The target is a ComEA family DNA-binding protein from Shewanella.

Target sequence: MKATLLGCLIAATLAIGSAHGAEKVEPVTVNAPVQAQAVNINTATVEQLSQLKGIGENKAMAIIEYRNTYGKFTDINQLSEVKGIGPKLLEDNHANITL

Starting minibinder, 88 residues: SEEARAIAEYKRTLRKLYEKKRAGELSPEEPKALAQRMNELIALVPSERLRQVMWRAIRRVVEAPLEKLAKVFEEAMREVEEEAAAAQ

The predicted pose of the binder on its target:
Amino acid sequence: MKATLLGCLIAATLAIGSAHGAEKVEPVTVNAPVQAQAVNINTATVEQLSQLKGIGENKAMAIIEYRNTYGKFTDINQLSEVKGIGPKLLEDNHANITL
Amino acid sequence: SEEARAIAEYKRTLRKLYEKKRAGELSPEEPKALAQRMNELIALVPSERLRQVMWRAIRRVVEAPLEKLAKVFEEAMREVEEEAAAAQ
């Protein structure tokens, strides 16, 4: 249930590293497993977008041009309106894209 | 319905974009602001086919040269209205 998320989302500074003789525990960094290249298409740079499969510099620039012209994406499927991004390319990357 | 109100407001906003562009009254930031508002309204529309038509209509009006603008707007709006009727 969502109740278990409250303890992990607190940006309360974990000042637990103050003791020199105590072993440090950094649960926040370990609690977030290495994300598999999830790319926020509304904030990503050309370099970040180019990490997506089949998306090189030209297509990454097209994504940025689209959001600069029309505003933030509100639906991942809206990427199909970007030049050079068809349904197959979108399907191949769907799991690695976020808004 | 929320969907019907969203489509109506989308159509009013697309017409506003068209009218301002035709009159030369668009500020540099307005096309993006109006498109962003329309994208938020499109998010309330459940039909994927209608959403695609609505996104495309925005792009067509934004990109149209002034000499073709009226024809492009009329065609884009007709397509939205036809697809909205088909989705009912």

The site runs from target Arg67 to Lys83. A helix ending in Tyr70 leads through a loop containing Gly71, Lys72, Thr74 and Asp75 into a helix bearing Asn77, Gln78 and Glu81. The binder faces it with helices 2 and 3.

All structures and binding outcomes here are computed, not measured. Each trial edits the incumbent, the best binder so far.

## Trial 1: Position 32

What does Lys32Val, in helix 2, do to binding?

Prediction: A large predicted loss. Lysine lies against target Asn68, Thr69 and Gly71, whereas the valine variant cannot be placed reliably. A short, branched side chain probably cannot cover the same surface.

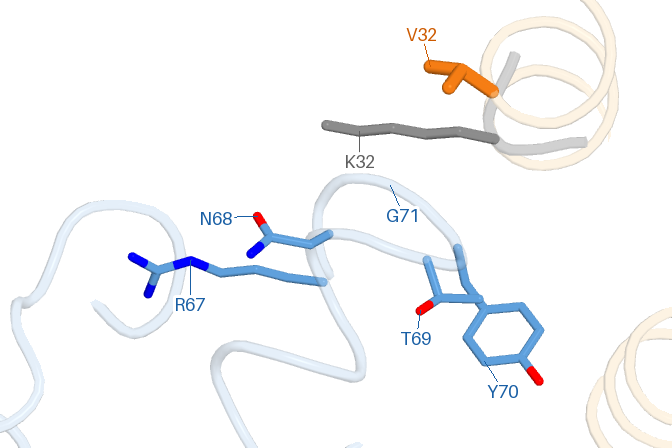
Lys32Val overlaid on the incumbent's pose near target Asn68, Thr69 and Gly71, with the old side chain gray, the new orange and target residues blue. Throughout, dashed lines are the polar contacts of just the one model drawn; the discussion ignores those that don't recur across predictions.

## Trial 2: Position 43

How does Ala43Leu, further along helix 2, fare?

Prediction: It is predicted to bind much worse. Alanine only grazes target Thr74, and with leucine no convincing complex emerges. There may be too little room beside the target loop for a larger side chain.

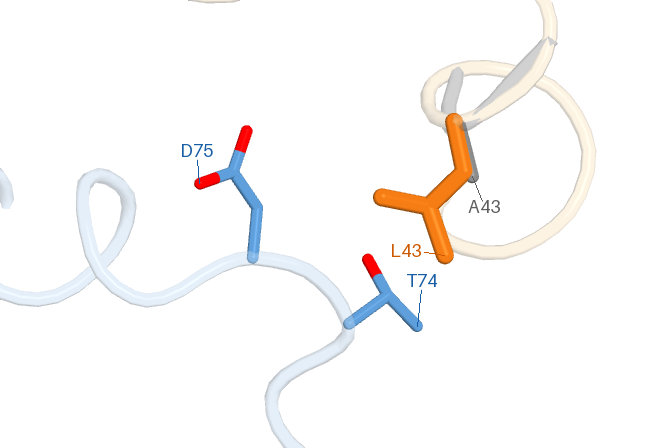
Ala43Leu overlaid on the incumbent's pose near target Thr74 and Asp75.

## Trial 3: Position 55

What follows from Trp55His in helix 3?

Prediction: Predicted binding is about level, so the incumbent stays. Tryptophan rests on target Asp75, Asn77, Gln78 and Glu81. Histidine covers only Asp75 and Gln78 but hydrogen-bonds to Asp75. Nearby, binder Asn39 loses its hydrogen bond to target Gln78, while binder Glu48 and Gln52 meet target Asn77. The new contacts plausibly offset the lost ones.

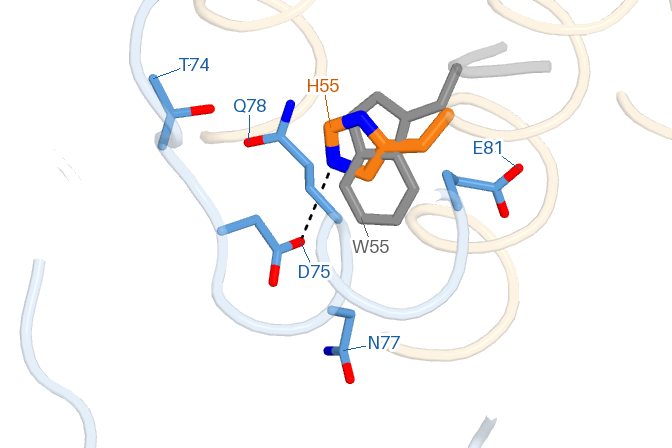
Trp55His with target Asp75, Asn77, Gln78 and Glu81.

## Trial 4: Positions 32 and 35

What happens when Lys32Val and Ala35Phe are combined in helix 2?

Prediction: The pair brings a large predicted loss. Ala35 sits against target Tyr70, and Lys32 against its neighbours, but the variant has no dependable binding arrangement. Lys32Val is already damaging alone, so phenylalanine's own effect is unknown, beyond offering no rescue.

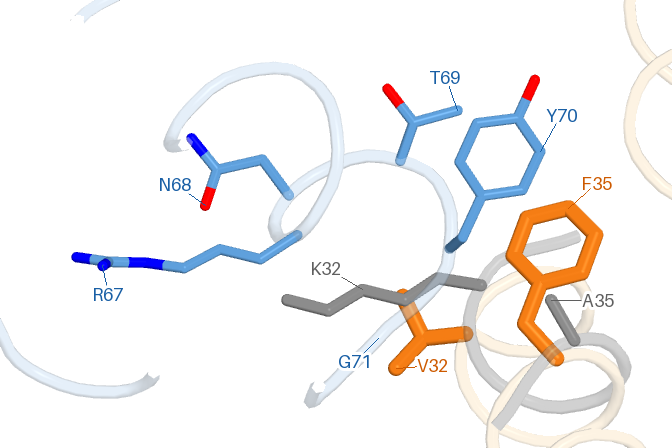
Lys32Val and Ala35Phe overlaid on the incumbent's pose near target Arg67 to Gly71.

## Trial 5: Position 62

How does the binder respond to Val62Glu in helix 3?

Prediction: It is predicted to bind far worse. Valine presses against target Tyr70, and with glutamate the binder's placement becomes uncertain. Burying a charge against an aromatic ring, at the cost of its surrounding water, is a likely cause.

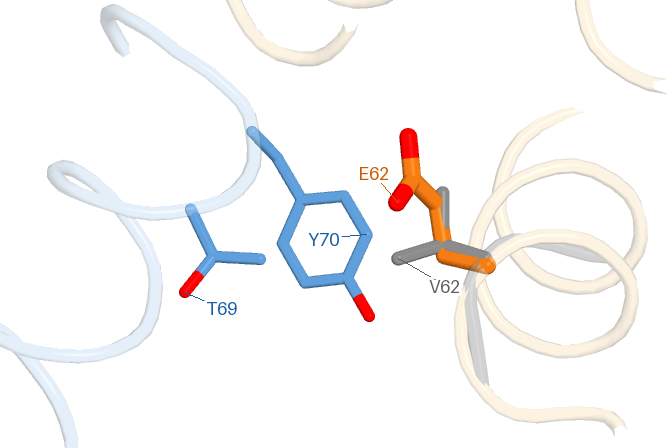
Val62Glu overlaid on the incumbent's pose near target Thr69 and Tyr70.

## Trial 6: Position 7

What is the effect of Ile7Thr in helix 1?

Prediction: A predicted gain, and the edit is carried forward. Neither isoleucine nor the smaller, more polar threonine keeps contact with the target, so the interface does not explain this result.

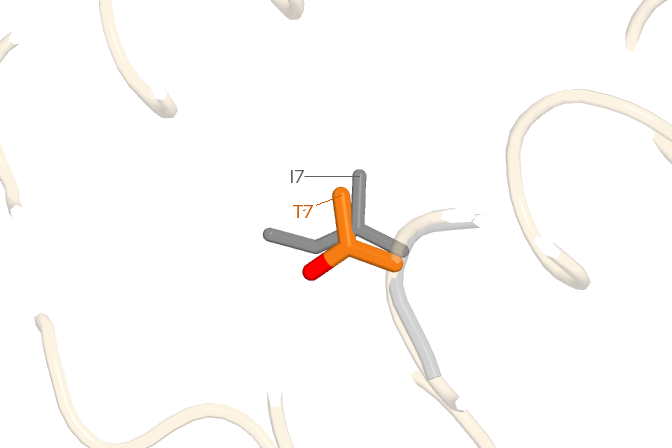
Ile7Thr, with no target residue near enough to draw.

## Trial 7: Position 36

How does Gln36Arg, in helix 2, compare with the new incumbent?

Prediction: The predicted loss is large. Gln36 lies against target Gly71 and hydrogen-bonds to the backbone of Tyr70 and Lys72. Arginine merely brushes target Asn68, Tyr70 and Gly71, and binder Lys32 loses its contact with Gly71. The longer, charged side chain seems unable to settle as closely as the amide.

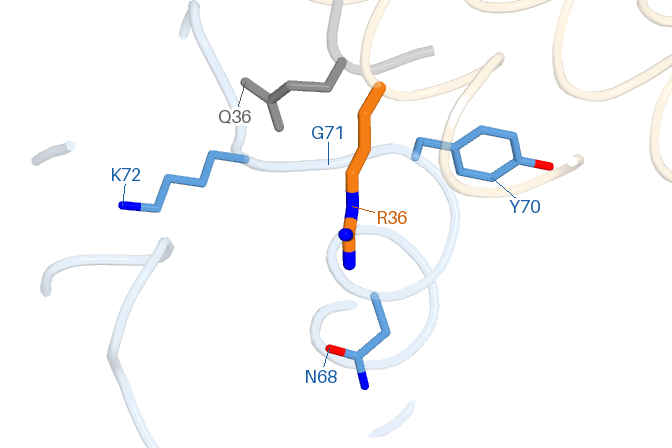
Gln36Arg with target Asn68, Tyr70, Gly71 and Lys72.

## Trial 8: Position 55

What does Trp55Phe do in helix 3?

Prediction: This variant is predicted to bind much worse. Phenylalanine retains target Asp75, Gln78 and Glu81 but misses Asn77. Binder Asn39 loses its hydrogen bond to target Gln78, though that also happens with the tolerated histidine. Phenylalanine may suffer from having neither tryptophan's breadth nor histidine's ability to hydrogen-bond on this polar surface.

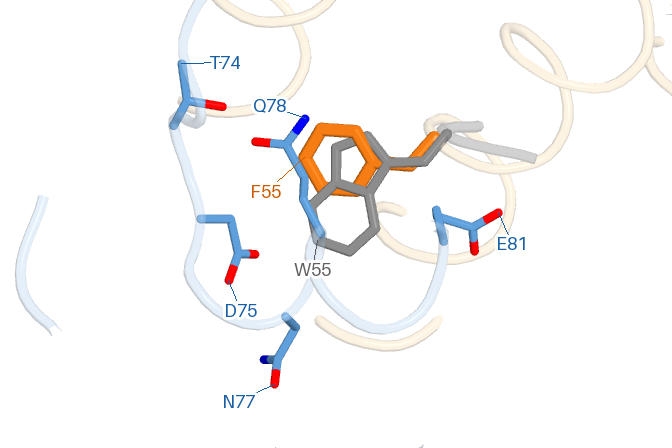
Trp55Phe with target Asp75, Asn77, Gln78 and Glu81.

## Trial 9: Positions 35 and 48

What comes of pairing Ala35Ser in helix 2 with Glu48Gln in helix 3?

Prediction: The pair is predicted to bind better, and both edits join the incumbent. Serine keeps alanine's contact with target Tyr70. Glu48 holds a negative charge near target Asp75, whereas neutral glutamine rests against target Asn77. Relief of repulsion is a reasonable explanation, but neither edit is tested alone.

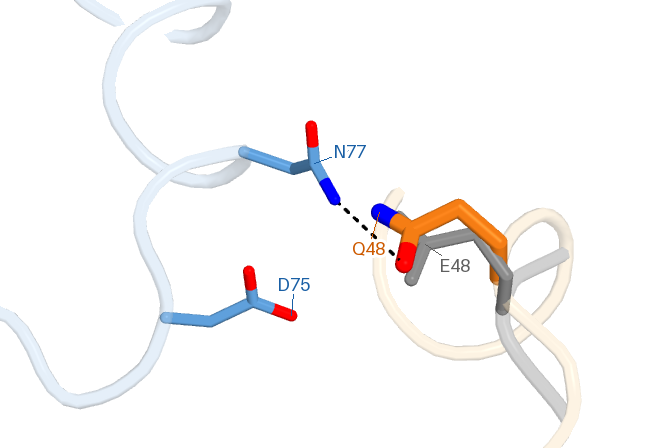
Glu48Gln with target Asp75 and Asn77.

## Trial 10: Positions 32 and 48

How do Lys32Asn in helix 2 and Gln48Lys in helix 3 fare together?

Prediction: They give a large predicted loss. Position 32 trades packing across target Asn68, Thr69 and Gly71 for hydrogen bonds to the backbone of Asn68 and Thr69. Lys48 gives up target Asn77 and forms no lasting salt bridge with Asp75. Either loss of packing could be responsible.

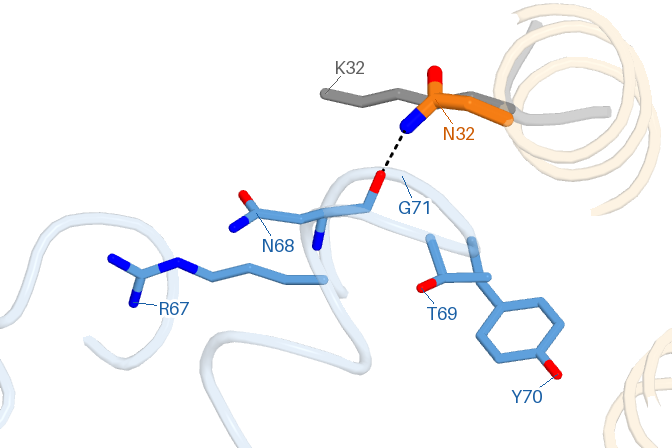
Lys32Asn with target Arg67 to Gly71.

## Trial 11: Positions 55 and 56

What if helix 3 carries both Trp55Phe and Arg56Val?

Prediction: A large predicted loss follows. Trp55 spreads over the patch around target Gln78, while Arg56, initially salt-bridged to target Glu81, now only skims it. The variant yields no trustworthy complex. Trp55Phe could account for the loss, leaving valine's share unresolved.

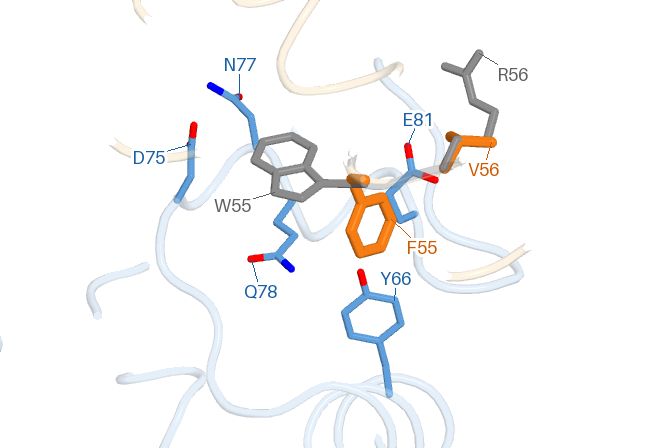
Trp55Phe and Arg56Val overlaid on the incumbent's pose near target Asp75, Asn77, Gln78 and Glu81.

## Trial 12: Position 51

Where does Arg51Lys, in helix 3, leave the design?

Prediction: Predicted binding is essentially unchanged, and arginine stays. Both residues form a salt bridge with target Asp75, suggesting that the positive charge matters more than the group carrying it.

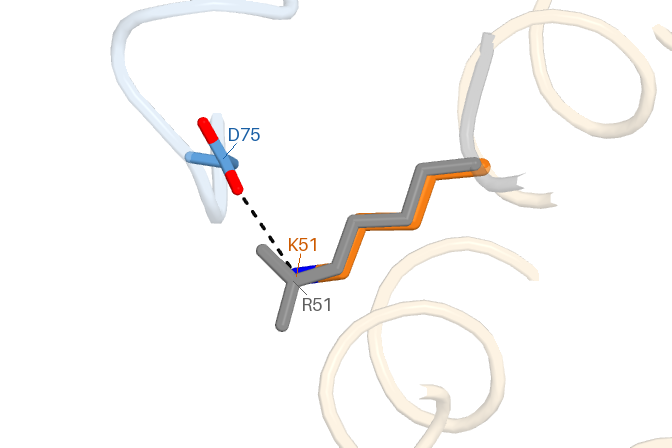
Arg51Lys with target Asp75.

## Trial 13: Position 31

What results from Pro31Thr in helix 2?

Prediction: The variant is predicted to bind better and becomes the incumbent. Both residues touch target Thr69 only lightly, so contacts offer no explanation. Removing proline's backbone constraint might let the helix settle differently.

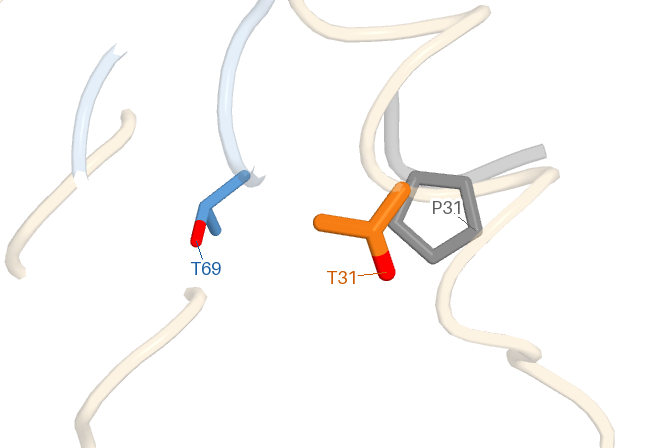
Pro31Thr with target Thr69.

## Trial 14: Position 48

How does Gln48Asn, in helix 3, affect binding?

Prediction: It causes a large predicted loss. Glutamine lies against target Asn77, but asparagine makes no sustained contact. It has the same amide on a chain one carbon shorter, so reach appears to matter.

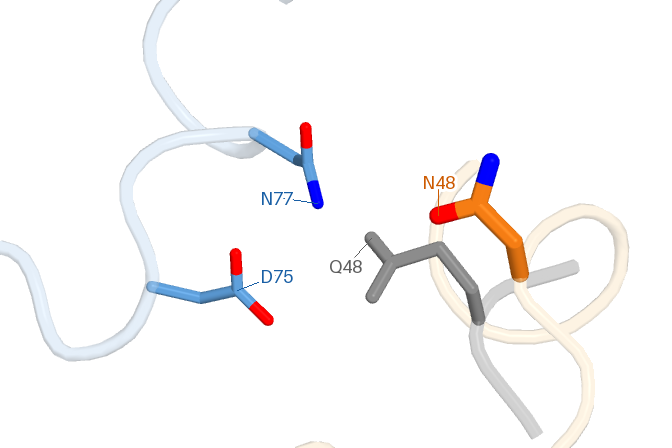
Gln48Asn with target Asp75 and Asn77.

## Trial 15: Position 32

What happens with Lys32Leu in helix 2?

Prediction: The design is predicted to bind far worse. Lysine's fit along target Asn68, Thr69 and Gly71 gives way to an uncertain placement. Leucine suits helices better than valine yet fares similarly, which points to lysine's length or charge. A positive charge may suit the C-terminal end of the target helix.

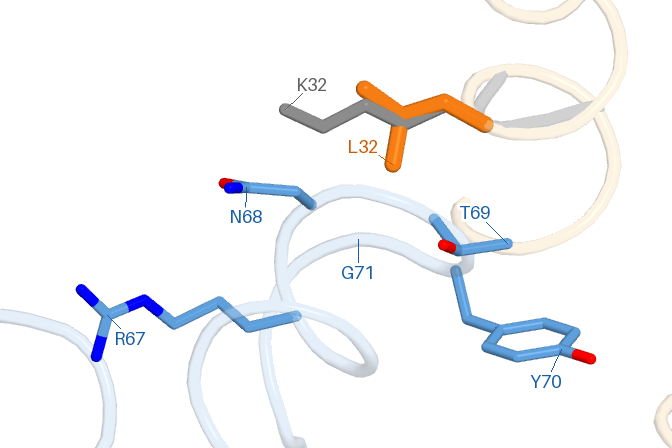
Lys32Leu overlaid on the incumbent's pose near target Arg67 to Gly71.

## Trial 16: Position 39

What does Asn39His change in helix 2?

Prediction: Predicted binding holds roughly steady, so asparagine remains. Both residues hydrogen-bond to target Gln78 and, through their backbone, to Thr74. Histidine exchanges a hydrogen bond to the backbone of target Tyr70 for one to that of Lys72, and leans on Tyr70 and Gln78. The trade appears even.

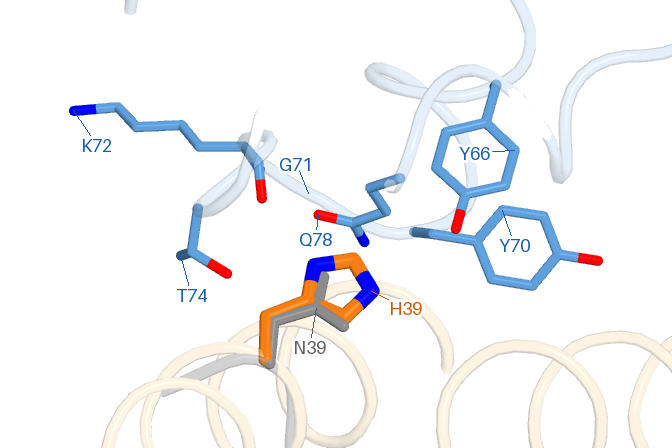
Asn39His with target Tyr70, Lys72, Thr74 and Gln78.

## The final design

The best design carries Ile7Thr, Pro31Thr, Ala35Ser and Glu48Gln. It shows a large predicted gain over the start, with a confidently modelled interface.

Final sequence: SEEARATAEYKRTLRKLYEKKRAGELSPEETKALSQRMNELIALVPSQRLRQVMWRAIRRVVEAPLEKLAKVFEEAMREVEEEAAAAQ

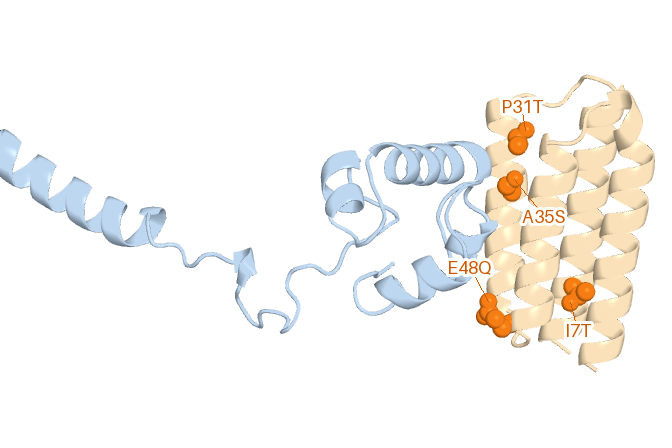
The final complex, with the target pale blue, the binder pale orange and side chains that differ from the start as orange spheres.

## What this target wants

Around target Tyr70 and the following loop, the predictions favor a long lysine at binder position 32, glutamine at 36 to bond with the target backbone, and asparagine or histidine at 39. Binder Ser35, Ile58, Arg59 and Val62 surround the tyrosine, with Arg59 also salt-bridging target Glu81, although positions 58 and 59 are untested.

Around target Asp75 and Asn77, they favor a neutral side chain with glutamine's reach at binder position 48, a positive charge at 51, and a ring capable of hydrogen bonding at 55. Threonines at 7 and 31 bring predicted gains that contacts do not explain.

The predictions argue against valine or leucine at binder position 32, arginine at 36, leucine's bulk at 43, a shortened amide at 48, phenylalanine at 55 and a negative charge at 62.